Mutating a nanobody against NACHT, LRR and PYD domains-containing protein 12-like

The target is NACHT, LRR and PYD domains-containing protein 12-like, possibly a single domain of it: MLQMSEEPLDELNAMKYNTSYEGRRRLIPAVINCRKALFSGCNLSDQHCEIVSSALQSSNCVLRELDLSNNDLQDSGVKFISDGLKNPNCQLQILRY

The starting nanobody, numbered sequentially along its chain, is: QVQLQESGGGLVQAGGSLRLSCAASGRTYYLLSMGWFRQAPGKEREFVAAIQLVRDITKYVDSVKGRFTISRDNSKNTVYLEMNSLKPEDTAVYYCGANNVLIPPIDGIGLYEYWGQGTQVTVSS

This is the structural model for those sequences.
């Protein structure tokens, strides 16, 4: 598990670690400990967006770039992300959906 | 999946004012920035003003600072450009742009994926 690494990762690309949607989705909590997280086409749902939103609101989150494109996040998922972006702790600079 | 509709253009005398509106519809929760760009005949489309929809950060090209104000109505997914003290050199087609990426700087034309059809602003001397 990349979650709880001693040092932040420069990049987490879900396609490089697992070939299954379930395996890739299990990496979502690790976004808090990486600078760039790529989850394009991972069959993510609004539940994963809620986890991401919580991470974005944490002062411990180092994430600067996030790619959630090609997922059916639904309006509720995008709203979770939007709420996370508004939090003053959020340091995200680049976002794709 | 996002549509933009500009309105409010027209013919005005130098020193006059216009207010442009850009209404976004469709999957608007995805949008992170909206902006105004303009194109005069024979010129490239250039940045005018933009607003980052998350924190309301605004940016203006130097030539319009103090004369133009960008604002928005979050509840209506609408962005406005109030243009005061208009000059003949402000004559152009004004385009509303929007993007679903959060990438600084918000004045970069290449970041904008969604575009309206444009509204003509003509300032006569």
């Amino acid at each position: 598990m990349l979650q709880m690494s001693e040092e932040p990762l420069d990049e987490l690309n879900a396609m490089k670690y697992n070939t299954s949607y379930e395996g890739r989705r299990r990496l979502i909590p690790a976004v808090i400990n990486c600078r760039k997280a790529l989850f394009s086409g991972c069959n993510l749902s609004d539940q994963h967006c809620e986890i991401v939103s919580s991470a974005l609101q944490s002062s411990n989150c180092v994430l600067r770039e996030l790619d959630l494109s090609n997922n059916d996040l639904q309006d509720s998922g995008v709203k979770f992300i939007s709420d996370g972006l508004k939090n003053p702790n959020c340091q995200l600079q680049i976002l794709r959906y | 999946q996002v549509q933009l509709q500009e309105s409010g253009g027209g013919l005005v005398q130098a020193g006059g004012s216009l207010r442009l509106s850009c209404a976004a519809s469709g999957r608007t929760y995805y949008l992170l920035s909206m902006g105004w760009f303009r194109q005069a005949p024979g010129k490239e489309r250039e940045f005018v003003a933009a607003i980052q929809l998350v924190r309301d950060i605004t940016k203006y090209v130097d030539s319009v600072k103090g004369r133009f104000t960008i604002s928005r109505d979050n509840s209506k997914n609408t962005v406005y450009l109030e243009m005061n003290s208009l000059k003949p050199e402000d004559t152009a087609v004004y385009y509303c742009g929007a993007n679903n990426v959060l990438i600084p700087p918000i004045d970069g034309i290449g970041l904008y994926e969604y575009w309206g059809q444009g509204t003509q602003v003509t300032v006569s001397s």

Every structure here, and every gain or loss in binding, is computed rather than measured.

Problem: What does Tyr29→Lys/Leu32→Val, in the binder's CDR1, do to the starting design?

Solution: Predicted binding is reduced. In the parent (the best design so far), Tyr29 lies against target Asp75 and Val78, and Leu32 against target Leu95 and Tyr97. The candidate cannot be placed reliably, so its contacts are unknown. Losing the ring or shortening the leucine may cost hydrophobic contact.

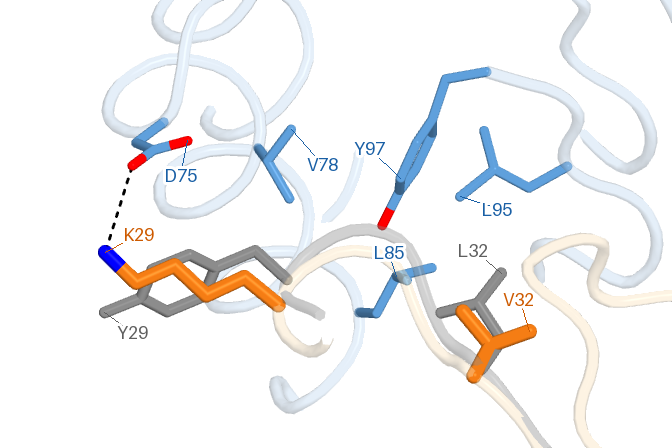
Tyr29→Lys/Leu32→Val near target Asp75, Val78, Leu95 and Tyr97, with old side chains gray, new ones orange and target residues blue. These views use one predicted model apiece and draw its polar contacts as dashes; only those that persist from model to model count as bonds in the text.

Problem: How does Leu32→Phe/Arg55→Lys/Leu102→Val, spanning all three CDRs, fare?

Solution: It is expected to hurt, and its position on the target is uncertain. The parent's Arg55 hydrogen-bonds to the backbone of target Leu85, Asn87 and Cys90, a network lysine is less equipped to make. Binder Leu102 touches target Gln93 and forms a backbone hydrogen bond with target Leu95. Any of the mutations could be responsible.

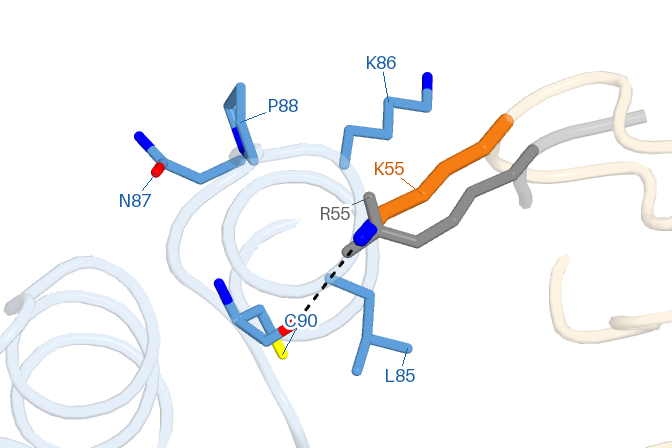
Arg55→Lys near target Leu85, Asn87 and Cys90.

Problem: What follows from Arg55→Ile in CDR2 with Val101→Ile in CDR3?

Solution: The candidate is expected to be a weaker binder, with no dependable pose. Binder Val101 only grazes target Leu95, so the likelier cost is at 55, where an isoleucine side chain cannot donate hydrogen bonds to the target backbone.

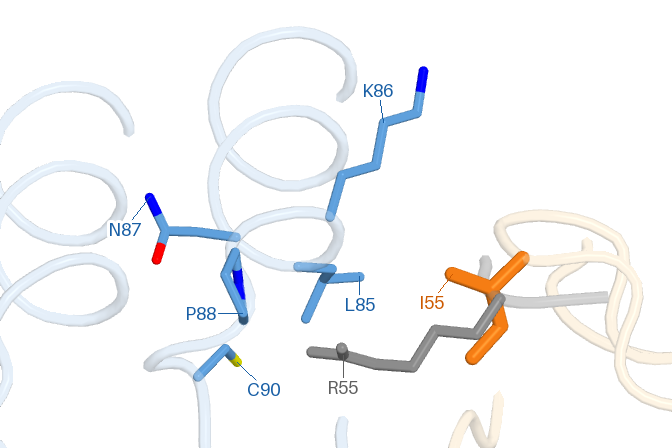
Arg55→Ile near target Leu85, Asn87 and Cys90.

Problem: What is the effect of Leu102→Pro/Pro104→Ala in CDR3?

Solution: Predicted binding is reduced, and the modelled placement is unreliable. Both original residues rest on target Gln93. Proline has no backbone NH and may disturb the pairing of binder 102 with target Leu95, while alanine loosens the loop at 104.

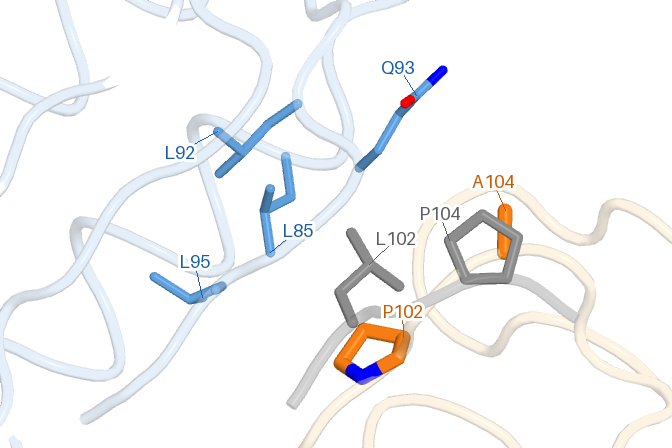
Leu102→Pro/Pro104→Ala near target Gln93 and Leu95.

Problem: What does Leu102→Met do on its own?

Solution: Predicted binding is greatly improved, and this becomes the parent. Met102 keeps the backbone bond to target Leu95 and extends its side-chain contact from target Gln93 to Leu92 and Leu95. The longer, unbranched chain probably settles better among these leucines. Binder Arg55 also gains a hydrogen bond to the backbone of target Leu92, and binder Asn100 pairs its backbone with that of target Tyr97.

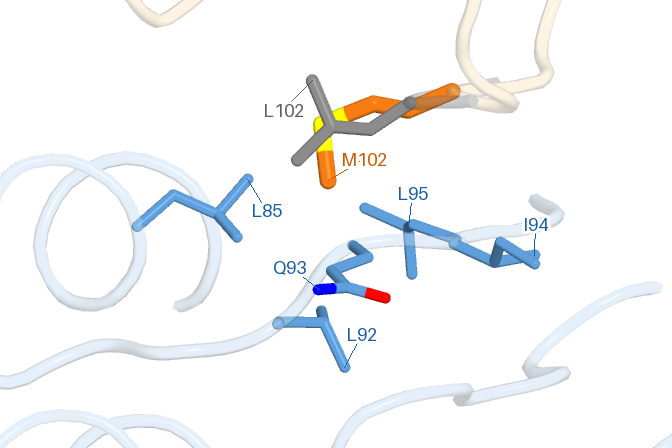
Leu102→Met near target Leu92, Gln93 and Leu95.

Problem: How does Tyr30→Ile/Leu32→Trp/Val101→Ile compare with this parent?

Solution: It is expected to hurt badly, and no trustworthy pose emerges. The parent's Tyr30 hydrogen-bonds to the backbone of target Asn71 and Leu73 and leans on target Tyr97, while its Val101 meets target Arg96. Isoleucine lacks the tyrosine hydroxyl, and tryptophan at 32 may crowd target Leu95 and Tyr97.

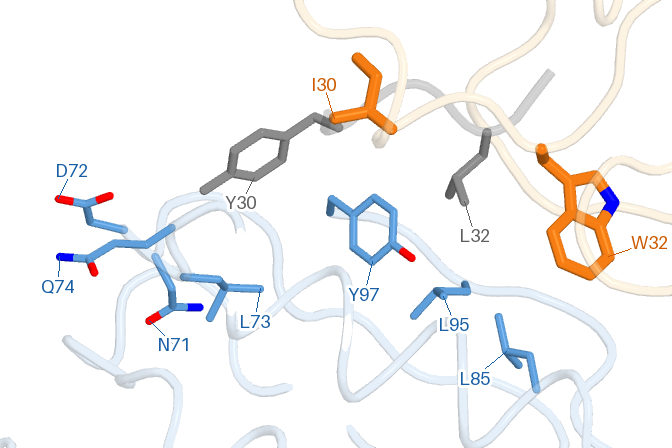
Tyr30→Ile/Leu32→Trp near target Asn71, Leu73, Leu95 and Tyr97.

Problem: What happens with Arg27→Ser/Tyr30→Arg/Val101→Tyr?

Solution: A much weaker binder is expected. Arg30 touches target Val78 but loses the tyrosine's hydrogen bonds and its contact with target Tyr97. Tyr101 leaves target Arg96 and only brushes Leu95, and binder Asn100 loses its backbone bond to target Tyr97. Binder 27 has no consistent contact either way, so changes at 30 and 101 probably matter more.

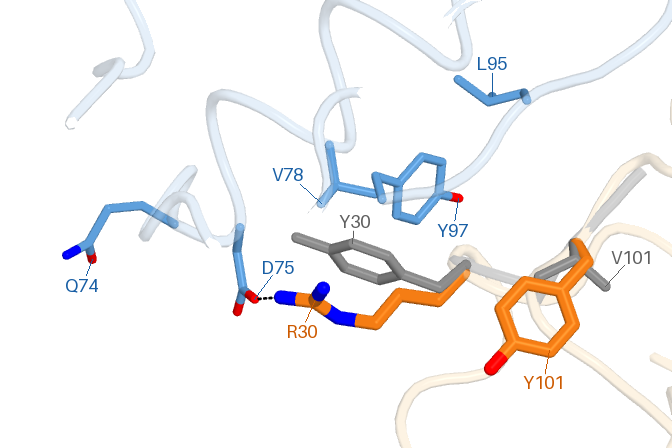
Tyr30→Arg/Val101→Tyr near target Val78, Leu95 and Tyr97, with the old binder laid onto the new pose.

Problem: What does Tyr29→Ser in CDR1 with Ile103→Thr in CDR3 do?

Solution: It is expected to help, and both mutations are carried forward. Ser29 trades the ring's contact with target Gln74, Asp75 and Val78 for a hydrogen bond to Asp75, a natural partner for a hydroxyl. Thr103 sits against target Ile94, where isoleucine only skimmed the strand. Binder Asn100 gains contact with target Tyr97, and binder Met102 with target Leu85. The credit cannot be divided between the mutations.

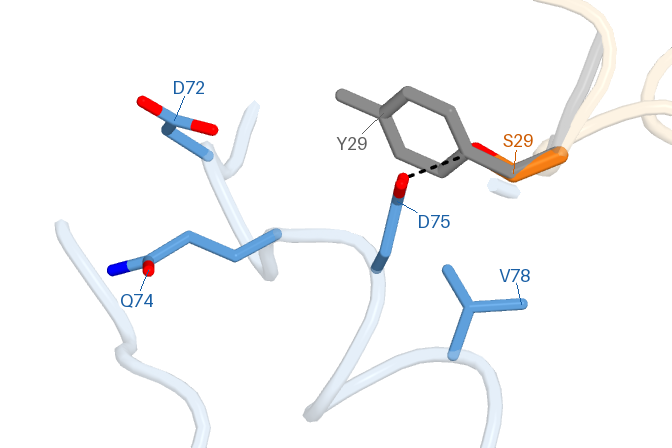
Tyr29→Ser near target Gln74, Asp75 and Val78.

Problem: How does Leu32→Pro/Val54→Leu/Met102→Glu fare?

Solution: Predicted binding is sharply reduced, leaving the pose in doubt. Glutamate brings a charge to where Met102 lies among target Leu85, Leu92 and Leu95, which is probably costly. Proline may also distort CDR1, and leucine may fit less well where Val54 meets the target helix at Leu85 and Lys86.

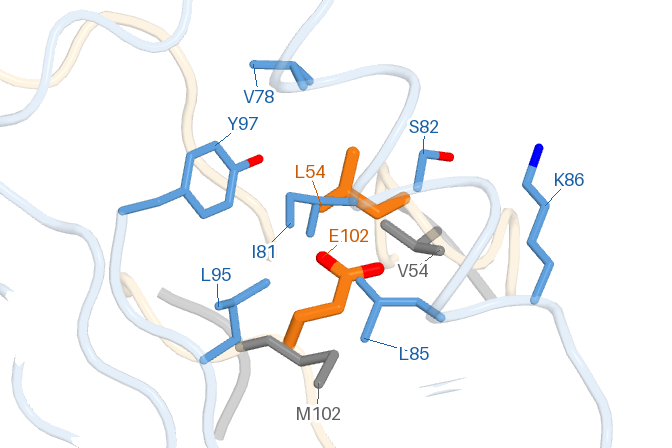
Val54→Leu/Met102→Glu near target Leu85, Lys86 and Leu95.

Problem: What comes of Asp56→Gly in CDR2 with Asn100→Arg/Val101→Ile in CDR3?

Solution: The candidate is expected to be a stronger binder and becomes the parent. Arg100 keeps the backbone bond and contact with target Tyr97, Ile101 still lies against target Arg96, and binder 56 has no lasting contact before or after. Binder Tyr30 even loses its bond to target Asn71, and binder Met102 its contact with target Leu92. The contacts do not explain the gain.

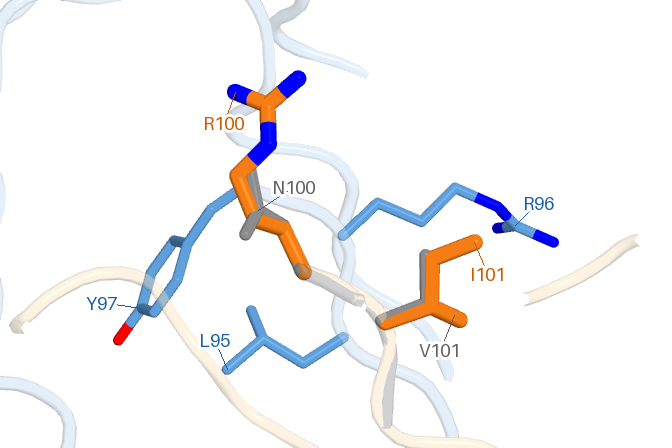
Asn100→Arg/Val101→Ile near target Leu95, Arg96 and Tyr97.

Problem: What is the effect of Leu32→Trp/Met102→Ile?

Solution: Predicted binding is greatly reduced, with no reliable placement. Both mutations stay hydrophobic, which points to shape. Tryptophan may be too bulky beside target Leu95 and Tyr97, and branched isoleucine may lack methionine's reach toward target Leu85.

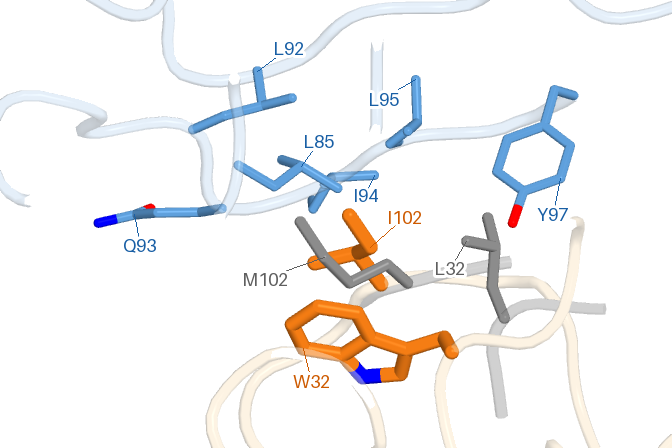
Met102→Ile/Leu32→Trp near target Leu85, Gln93, Leu95 and Tyr97.

Problem: What does Asn99→Ala/Gly108→Arg, both in CDR3, do?

Solution: Predicted binding is improved, and the pair joins the parent. Neither position touches the target consistently, before or after, so contacts offer no explanation. An effect on the loop's shape is possible.

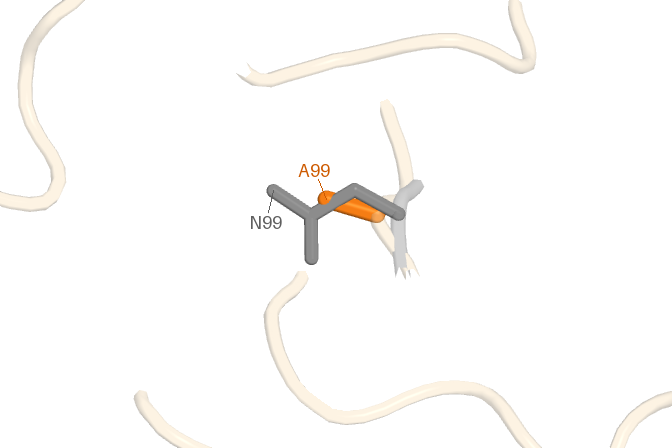
Asn99→Ala, with no target residue close enough to be drawn.

Problem: How does Tyr30→Leu/Met102→Thr/Thr103→His compare?

Solution: It is expected to hurt considerably. The parent's Tyr30 now bonds to the backbone of target Leu73 and Gln74 and rests on Val78 and Tyr97; Leu30 loses those bonds and hardly reaches either side chain. Thr102 hydrogen-bonds to the backbone of target Gln93 and Leu95 but gives up methionine's hydrophobic contacts. His103 still meets target Ile94, while binder Val54 and Pro104 lose target Ser82 and Gln93, respectively. The new polar bonding apparently cannot offset these losses.

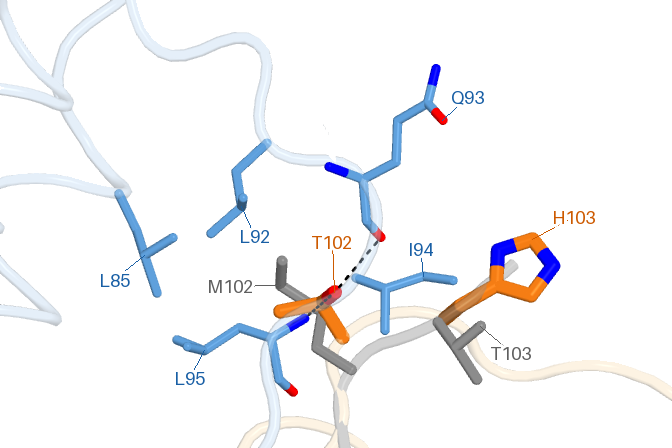
Met102→Thr/Thr103→His near target Leu85, Gln93, Ile94 and Leu95.

Problem: What happens with Ser29→Glu/Leu32→Phe in CDR1?

Solution: The candidate is expected to bind far more weakly, and its pose is uncertain. Glutamate replaces serine's hydrogen bond to target Asp75 with a likely repulsion between acids. Phenylalanine may also fit poorly against target Leu95 and Tyr97.

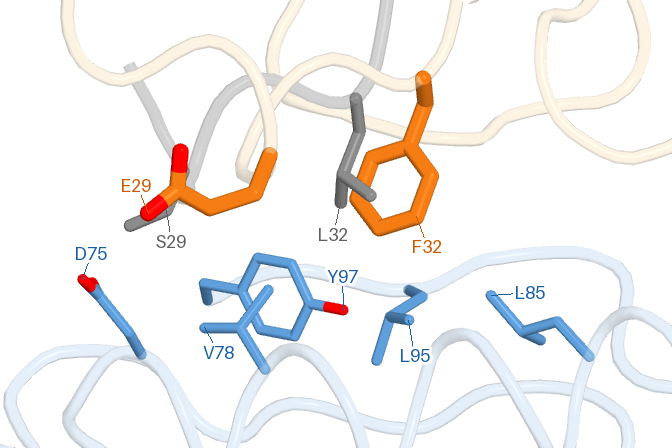
Leu32→Phe/Ser29→Glu near target Asp75, Leu95 and Tyr97.

Problem: What follows from Arg27→Leu/Tyr30→Asn, also in CDR1?

Solution: Predicted binding is much reduced. In this parent Arg27 forms a salt bridge with target Asp72, which leucine cannot replace. Asn30 keeps contact with target Tyr97 but loses Val78 and the backbone bonds to Leu73 and Gln74, probably because it is too short. Binder Arg55 also loses its bond to target Leu85.

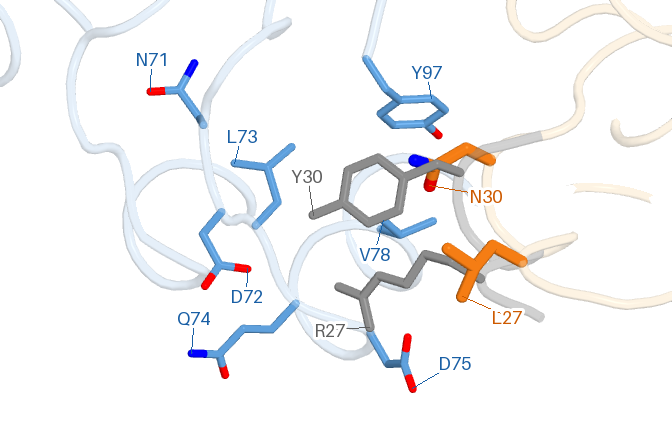
Tyr30→Asn/Arg27→Leu near target Asp72, Leu73, Gln74, Val78 and Tyr97.

Problem: What does Arg100→Val/Met102→Arg do in CDR3?

Solution: It is expected to hurt severely, and the candidate cannot be positioned with confidence. Arginine at 102 would put a charge beside target Leu85 and Leu95, and valine at 100 may cover target Tyr97 less well.

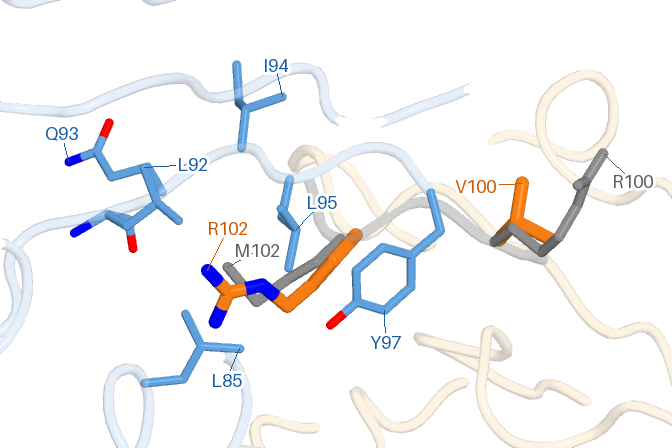
Met102→Arg/Arg100→Val near target Leu85, Leu95 and Tyr97, with the variant laid onto the parent's pose.

The best design is the Asn99→Ala/Gly108→Arg candidate, which also inherits Tyr29→Ser/Asp56→Gly/Asn100→Arg/Val101→Ile/Leu102→Met/Ile103→Thr. It is predicted to bind far better than the start, with a confidently modelled interface.

Its sequence is: QVQLQESGGGLVQAGGSLRLSCAASGRTSYLLSMGWFRQAPGKEREFVAAIQLVRGITKYVDSVKGRFTISRDNSKNTVYLEMNSLKPEDTAVYYCGAARIMTPPIDRIGLYEYWGQGTQVTVSS

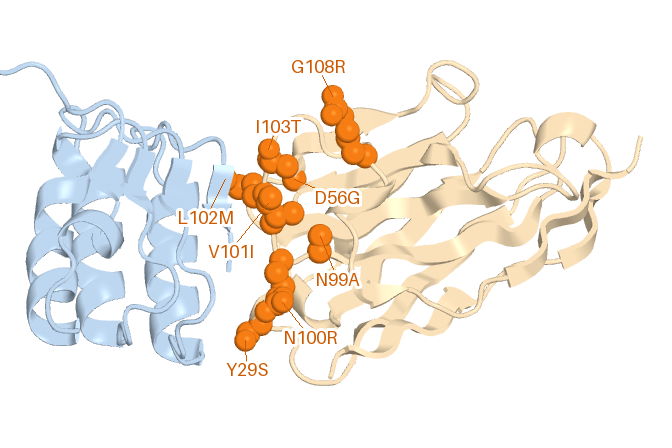
The final complex, target pale blue and binder pale orange, with side chains that differ from the start as orange spheres.

The predictions favor a CDR3 that runs along the target from Gln93 to Tyr97, held by backbone hydrogen bonds from binder 100 and 102. Position 102 does best with a long, flexible, nonpolar side chain against target Leu85 and Leu95; methionine there is the only mutation shown to help alone. Beside it, binder Arg100, Ile101, Thr103 and Pro104 meet target Tyr97, Arg96, Ile94 and Gln93, respectively.

In CDR1, the predictions favor arginine at 27 for target Asp72, a small hydrogen-bond donor at 29 for target Asp75, tyrosine at 30 to combine ring contact with bonds to the target backbone, and leucine at 32 for target Leu95 and Tyr97. In CDR2, they favor compact Val54 against the target helix and Arg55 bonding to the backbone of target Leu85 and Leu92.

They disfavor charge, proline or beta-branching at binder 102, an acid at 29, and replacing binder Tyr30, Leu32 or Arg55. Each of these warnings comes from candidates with several mutations, so the individual costs remain inferred.